Substitutions in a nanobody against a CxxH/CxxC protein

The target is a CxxH/CxxC protein from unclassified Planctomycetota, or possibly one domain of it: MSKHLYAIVDGEVHPFNCYKKYTEIDALVAYANTEEHAMELATMYEHGEIEPAAFRCNKCGGTHQVLQES

The binder starts as this nanobody, numbered sequentially along the chain: QVQLVESGGGSVQAGGSLRLSCAASGSTDSIKIMGWFRQAPGKEREGVAALFAGSGKAYYADSVKGRFTVSLDNAKNTVYLQMNSLKPEDTALYYCAANNKYSYRIGSAGGYDYWGQGTQVTVSA

Predicted structure:
Amino acid sequence: MSKHLYAIVDGEVHPFNCYKKYTEIDALVAYANTEEHAMELATMYEHGEIEPAAFRCNKCGGTHQVLQES
Amino acid sequence: QVQLVESGGGSVQAGGSLRLSCAASGSTDSIKIMGWFRQAPGKEREGVAALFAGSGKAYYADSVKGRFTVSLDNAKNTVYLQMNSLKPEDTALYYCAANNKYSYRIGSAGGYDYWGQGTQVTVSA
Repeated sequence: MSKHLYAIVDGEVHPFNCYKKYTEIDALVAYANTEEHAMELATMYEHGEIEPAAFRCNKCGGTHQVLQES
Repeated sequence: QVQLVESGGGSVQAGGSLRLSCAASGSTDSIKIMGWFRQAPGKEREGVAALFAGSGKAYYADSVKGRFTVSLDNAKNTVYLQMNSLKPEDTALYYCAANNKYSYRIGSAGGYDYWGQGTQVTVSA
């Protein structure tokens, strides 16, 4: 059960590419098992149940604001 | 394409219970989200409860939390809404909705392409 970073852009789920510029409209990043799990996290954020937190990226070494379960 | 048929609506006294059913047919394997919406006369259609079809994780409007439960029976392609402790304010036409794309705004009607015709729920004081 591996987790991945997903980008949610304009209601669609994509693999997160930390070297890509994303449009800002509805752009969220989630650390999740599946596309569905990523959308569940985004939904929790929309309802105020979670907040994004700093996440150190293994690929680029940078830090991103990411939705994840505790 | 997906067809949705609601049932289980009716009249009940305040404090009572009803269980709504929504049977899905057609291309049901592609359904990602399902939900219940309601519209009272003179009001906008509002989200009541919804879930992700894969995990079954459910979301509720604040006005119904603790009283309503949404659930999915994958074997029957049927979503249910168990409504307990009903209030006159719950009186509305209740719609089942579904979509073949995910939406993180699962409570927004704009996230749903497929709609049932609705079932009336009337709660008398």

All structures and binding effects here are computed rather than measured, so they may be mistaken.

The first trial changes glycine 111 to serine in the binder's CDR3 loop, where Gly111 has no lasting contact with the target. In silico, the substitution should raise affinity. Ser111 makes no lasting contact either, so the interface does not explain the gain. Serine is less flexible than glycine and might steady the loop, but that is conjecture. Ser111 is carried into the baseline, the best design so far, on which each new trial is built.

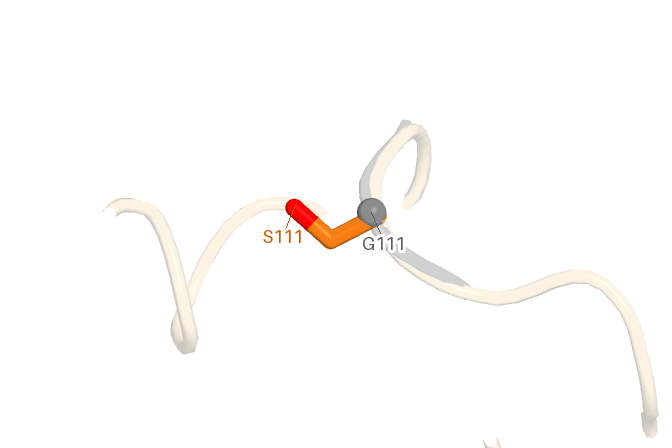
Glycine 111 to serine, with the old side chain in gray and the new one in orange; target residues, blue in these close-ups, are too distant to appear here. Here and below, any dashes link polar atoms that lie close in one sampled model; a bond that most other predictions lack is treated as absent in the text.

The next trial changes serine 103 to valine, also in CDR3. Ser103 only grazes Met39 and Thr43 on a helix of the target. Once valine is in place, the predicted interaction is undermined, and the model cannot place the binder with confidence. Valine replaces a hydroxyl with a nonpolar group and branches close to the backbone, which may sit poorly in this part of the loop. The baseline keeps its serine.

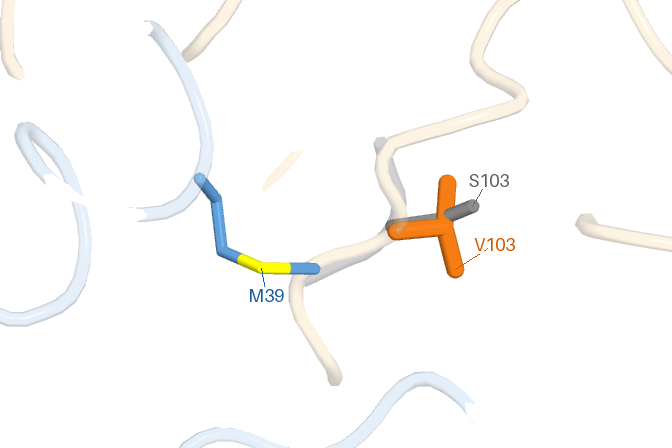
Serine 103 to valine, beside the target's Met39.

In CDR2, a trial changes glycine 54 to leucine. The backbone of Gly54 forms a hydrogen bond to the target's Glu36. For predicted binding, the substitution is very harmful, and no reliable bound structure emerges. Glycine allows tight turns and close approaches, so a bulky side chain may keep the backbone from reaching the glutamate. Leucine is set aside.

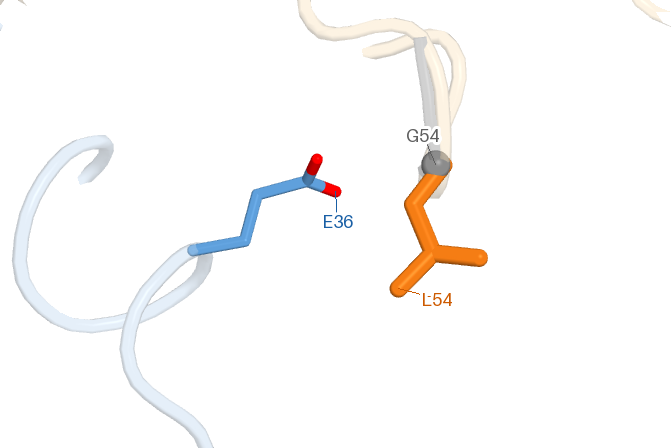
Glycine 54 to leucine, with the target's Glu36.

A trial in CDR1 changes isoleucine 33 to valine, shortening by one carbon a residue that has no persistent contact with the target. The valine variant is predicted to bind much less strongly than the baseline, and its position on the target is uncertain. No lost contact accounts for this. Ile33 may support the binding loops from within the nanobody, and it stays.

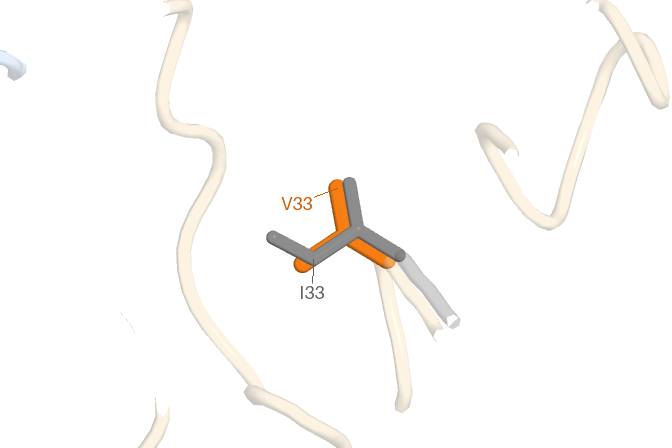
Isoleucine 33 to valine, with no target residue near enough to draw.

Back in CDR2, lysine 57 to isoleucine replaces a residue that rests against the target's Glu40. According to the prediction, this makes the binder far worse at holding the target, leaving no dependable model of the complex. A long, flexible, positively charged side chain suits a helix rich in glutamates, and the shorter, uncharged isoleucine probably offers neither the reach nor the attraction. Lys57 is retained.

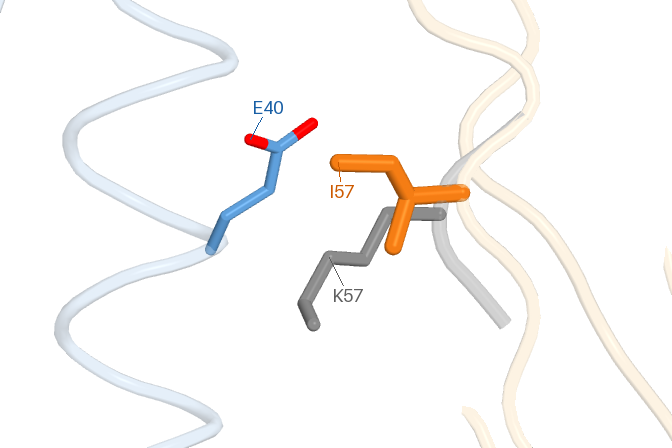
Lysine 57 to isoleucine, next to the target's Glu40.

The next trial changes glycine 54 to histidine, at the CDR2 position whose backbone bonds to the target's Glu36. The computed consequence for complex formation is a large loss, with no trustworthy placement of the binder. Polar histidine and nonpolar leucine fare alike here, which suggests that the difficulty lies in adding bulk or giving up glycine's backbone freedom. Gly54 remains.

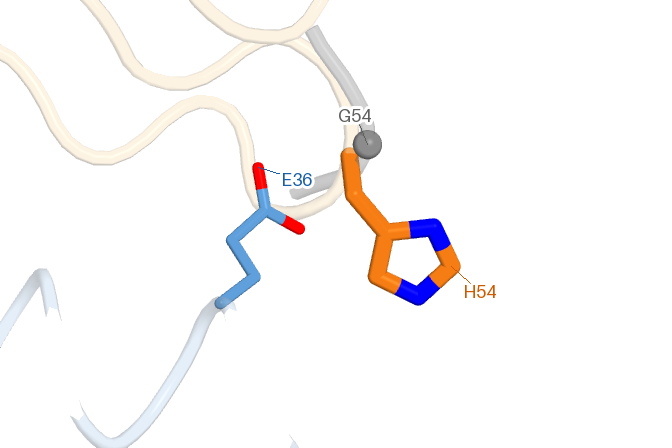
Glycine 54 to histidine, with the target's Glu36.

In CDR3, a trial changes tyrosine 102 to proline. Tyr102 lies against Glu35, Glu36 and Met39 on the target's helix. In silico, the substitution should increase affinity. Pro102 keeps the contacts with Glu35 and Met39, gives up Glu36, and now packs against Val13 on a target strand, with a hydrogen bond between their backbones. Proline has no amide hydrogen to donate, so its carbonyl must be the acceptor. Its compact, rigid ring may hold the loop in a shape that can meet the strand.

Other binder residues adjust as well. Lys32 gains a salt bridge to the target's Glu35 and a contact with Met39, while Phe52 picks up packing against the target's Thr43 and Tyr104 loses it. The benefit may therefore come from a broader resettling of the interface. Pro102 joins Ser111 in the baseline.

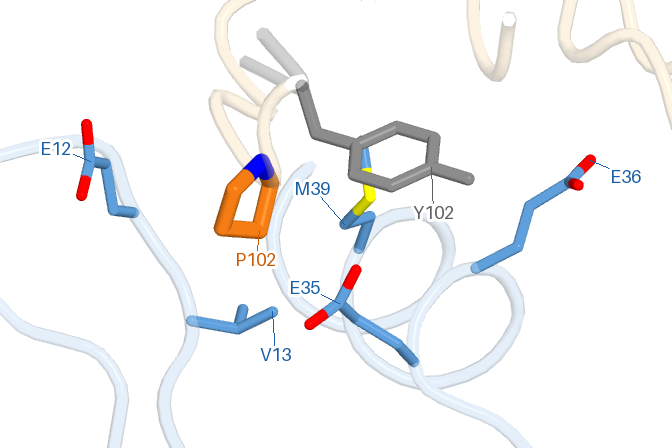
Tyrosine 102 to proline, among the target's Glu12, Val13, Glu35, Glu36 and Met39.

The following trial changes tyrosine 104 to histidine in CDR3. In the current baseline, Tyr104 touches the target's Ile8, Gly11 and Glu12 on one side and the helical Met39, Ala42 and Glu46 on the other. It also makes a backbone-to-backbone hydrogen bond with Gly11, a hydrogen bond involving backbone with Thr43, and another hydrogen bond to Glu46. With histidine there, the modelled interaction is severely weakened.

His104 still lies along the helix, against Met39, Ala42, Thr43 and Glu46, and keeps the bond to Thr43. However, it loses Ile8, Gly11 and Glu12, along with the hydrogen bond to Glu46. Elsewhere, the binder's Lys32 lets go of Glu35 and Met39, and its Tyr59 loses a hydrogen bond to the target's Glu49. The smaller ring seems unable to span the space between helix and strands, so Tyr104 is kept.

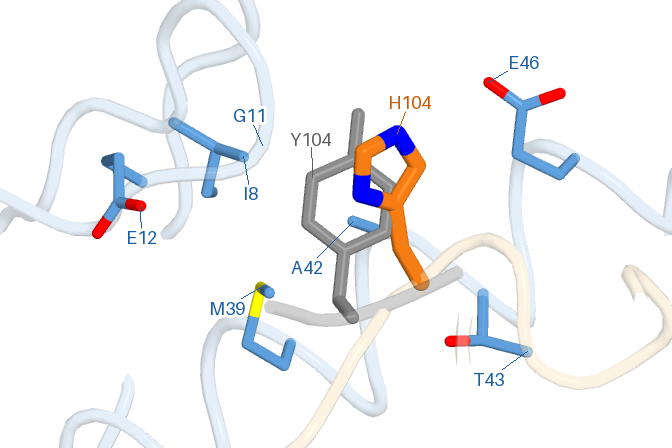
Tyrosine 104 to histidine, with target residues including Ile8, Gly11, Met39, Thr43 and Glu46.

Another trial changes proline 102 to glutamate. Pro102 bonds to the backbone of the target's Val13 and nestles against Val13, Glu35 and Met39. For binding, the substitution is predicted to be highly damaging, and the model settles on no convincing complex. Glutamate releases the ring's constraint on the loop and brings a negative charge near the target's Glu35, either of which could be responsible. The baseline keeps proline.

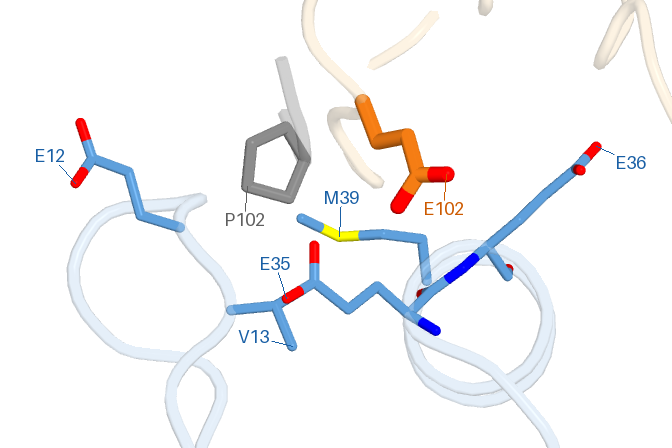
Proline 102 to glutamate, near the target's Val13, Glu35 and Met39.

Further along CDR3, a trial changes arginine 105 to tyrosine. Arg105 touches the target's Gly11 and Glu46 and forms a salt bridge with the latter. It seems from the computation that the tyrosine variant binds far more weakly than the baseline, with no well-defined bound arrangement. Tyrosine can form hydrogen bonds but has no positive charge to pair with Glu46, a likely cause of the loss. Arg105 stays.

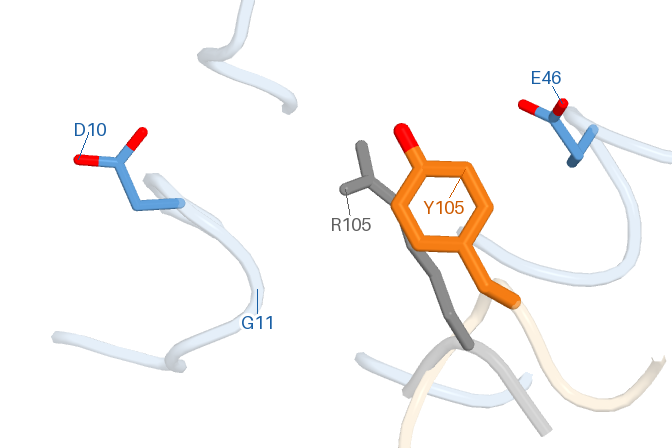
Arginine 105 to tyrosine, beside the target's Asp10, Gly11 and Glu46.

The next trial changes serine 103 to tyrosine. In this baseline, Ser103 brushes the target's Gly11, Glu12 and Met39. According to the prediction, the binder becomes much worse at holding the target and cannot be positioned reliably. A broad, rigid ring may crowd this part of the loop. Tyrosine carries a hydroxyl, so the loss of that group, as with valine, cannot be the whole explanation at this position. The substitution is dropped.

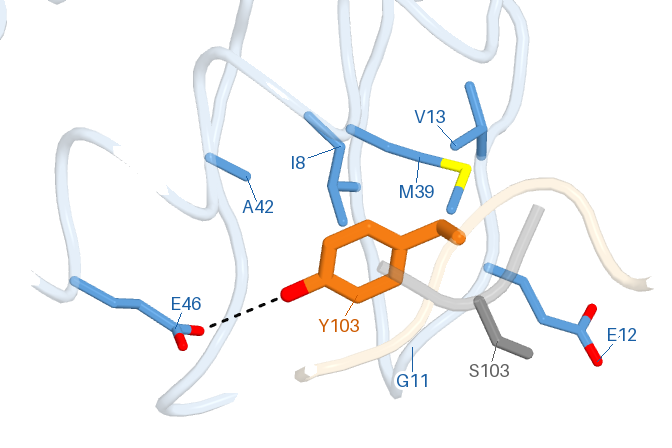
Serine 103 to tyrosine, with target residues including Gly11, Glu12, Val13 and Met39.

In CDR2, a trial changes phenylalanine 52 to asparagine. The ring of Phe52 covers the target's Glu36, Met39, Glu40 and Thr43, across two turns of the helix. The predicted effect on complex formation is a steep loss, and no credible binding geometry is found. Small, polar asparagine probably cannot cover the methionine and the nonpolar parts of its neighbors as an aromatic ring does. Phe52 is retained.

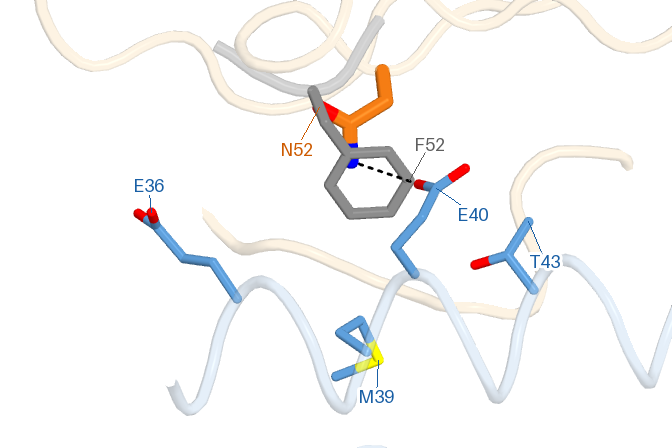
Phenylalanine 52 to asparagine, facing the target's Glu36, Met39, Glu40 and Thr43.

A further trial changes tyrosine 104 to leucine, replacing the residue that links the target's Ile8, Gly11 and Glu12 to its helix. In silico, this should lower affinity sharply, and the bound structure is left in doubt. Leucine is hydrophobic but shorter, and has neither a flat ring nor a hydroxyl. Taken with histidine, it suggests that a ring or a nonpolar surface alone is not enough. The baseline is unchanged.

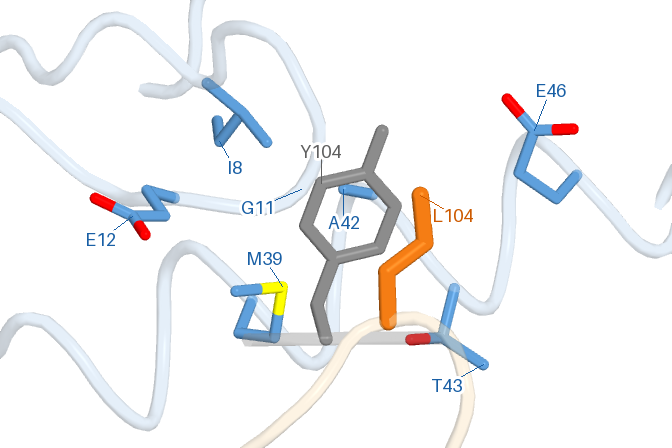
Tyrosine 104 to leucine, with target residues including Ile8, Met39, Ala42 and Glu46.

The next trial changes arginine 105 to histidine, at the position that touches the target's Gly11 and pairs with Glu46. Once the substitution is made, the predicted interaction is badly undermined, with no secure placement on the target. Histidine is shorter than arginine and mostly uncharged at neutral pH. Like tyrosine, it probably cannot sustain the salt bridge, and arginine stays.

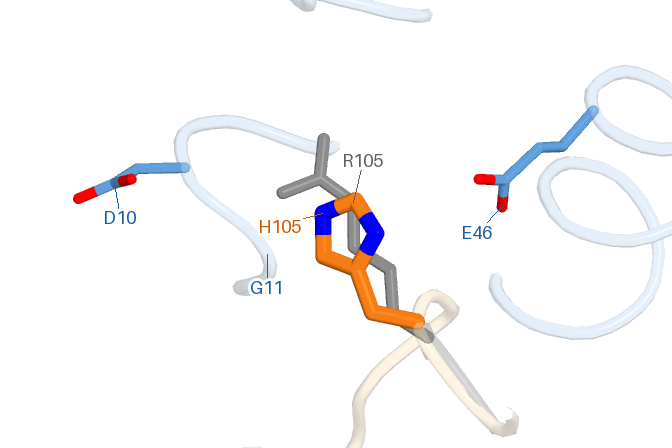
Arginine 105 to histidine, beside the target's Asp10, Gly11 and Glu46.

At the end of CDR2, a trial changes tyrosine 59 to asparagine. Tyr59 lies against Thr43 and His47 of the target's helix and Glu49 in the loop beyond, and it forms a hydrogen bond to Glu49. For modelled binding, the substitution is strongly detrimental, and the complex is no longer predicted with confidence. Asparagine can form hydrogen bonds too, but it likely lacks the length to reach Glu49 and the surface to cover the helix. Tyr59 is kept.

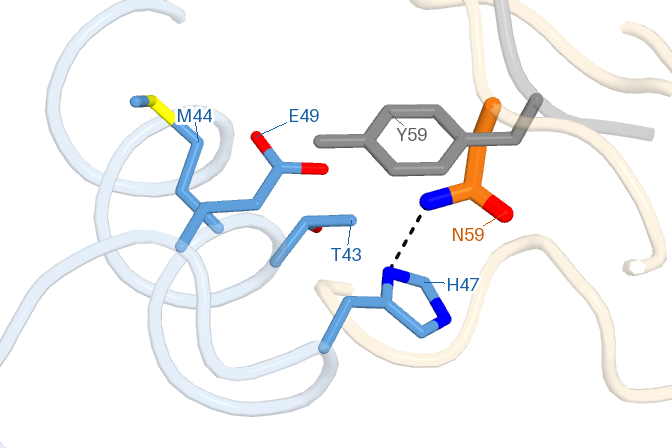
Tyrosine 59 to asparagine, near the target's Thr43, Met44, His47 and Glu49.

Another trial changes tyrosine 104 to glutamine. Tyr104 sits between the target's Ile8 and Met39 and makes hydrogen bonds with Gly11, Thr43 and Glu46. The glutamine variant is expected to bind much less strongly than the baseline, and it yields no dependable complex. Glutamine offers polar groups without a broad packing surface. All three replacements point to a site that needs tyrosine's size, ring and hydroxyl together, so tyrosine remains.

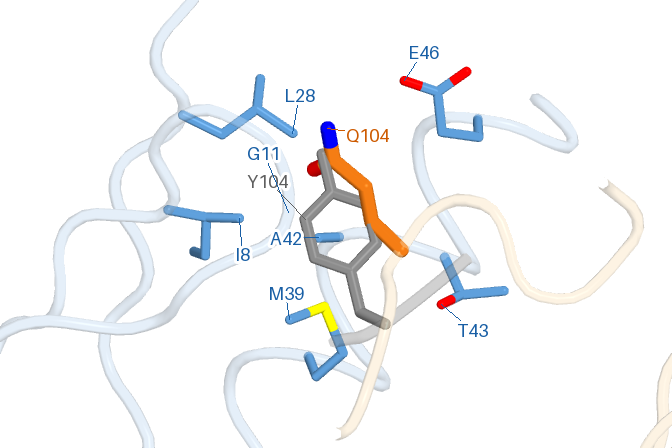
Tyrosine 104 to glutamine, with target residues including Ile8, Leu28, Met39 and Glu46.

The next trial changes serine 103 to arginine, where the serine has only light contact with the target's Gly11, Glu12 and Met39. According to the prediction, this makes the binder better at holding the target. Arg103 packs against Glu12 on the target's strand and forms a salt bridge with it. The binder's Ile106 also gains contact with the target's Thr43, while Lys32 loses its salt bridge to Glu35. Arginine is large, so bulk alone cannot explain the results with valine and tyrosine. The position seems to suit a flexible side chain that can carry a positive charge out to Glu12. Arg103 is carried forward.

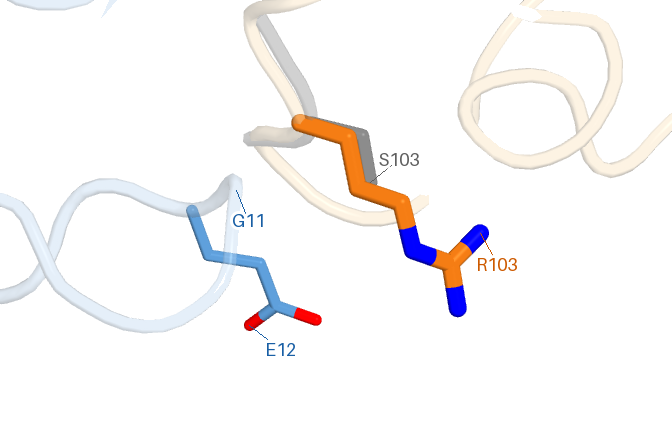
Serine 103 to arginine, beside the target's Gly11 and Glu12.

The best design overall combines glycine 111 to serine, tyrosine 102 to proline and serine 103 to arginine. It is predicted to bind far better than the starting nanobody, although confidence in its modelled interface is only moderate.

Its sequence is: QVQLVESGGGSVQAGGSLRLSCAASGSTDSIKIMGWFRQAPGKEREGVAALFAGSGKAYYADSVKGRFTVSLDNAKNTVYLQMNSLKPEDTALYYCAANNKPRYRIGSAGSYDYWGQGTQVTVSA

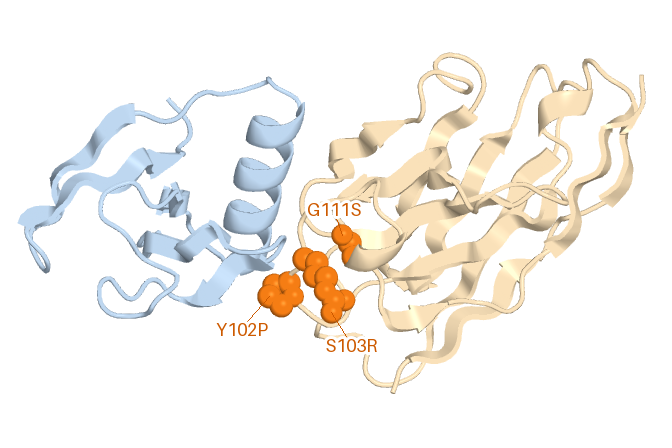
The whole final complex, with the target in pale blue, the binder in pale orange and the side chains that differ from the start as orange spheres.

For this target, the predictions favor a binder that covers the acidic helix around Met39 and Thr43 while also reaching the neighboring strands. In CDR3, that means proline at 102 to meet the target's Val13 and tyrosine at 104 to span helix and strands. It also means arginines at 103 and 105 to pair with the target's Glu12 and Glu46. In CDR2, the predictions favor the aromatic Phe52 and Tyr59 against the helix, glycine at 54 for a close backbone approach to the target's Glu36, and lysine at 57, which in the best design touches the target's Glu40 and Met44 and forms a salt bridge with Glu49. Away from the interface, they prefer Ile33 and Ser111, for reasons the contacts do not reveal.

The changes to avoid, on these predictions, are bulk at 54, negative charge at 102, valine or tyrosine at 103, smaller side chains at 52, 59 and 104, and loss of the positive charge at 57 or 105.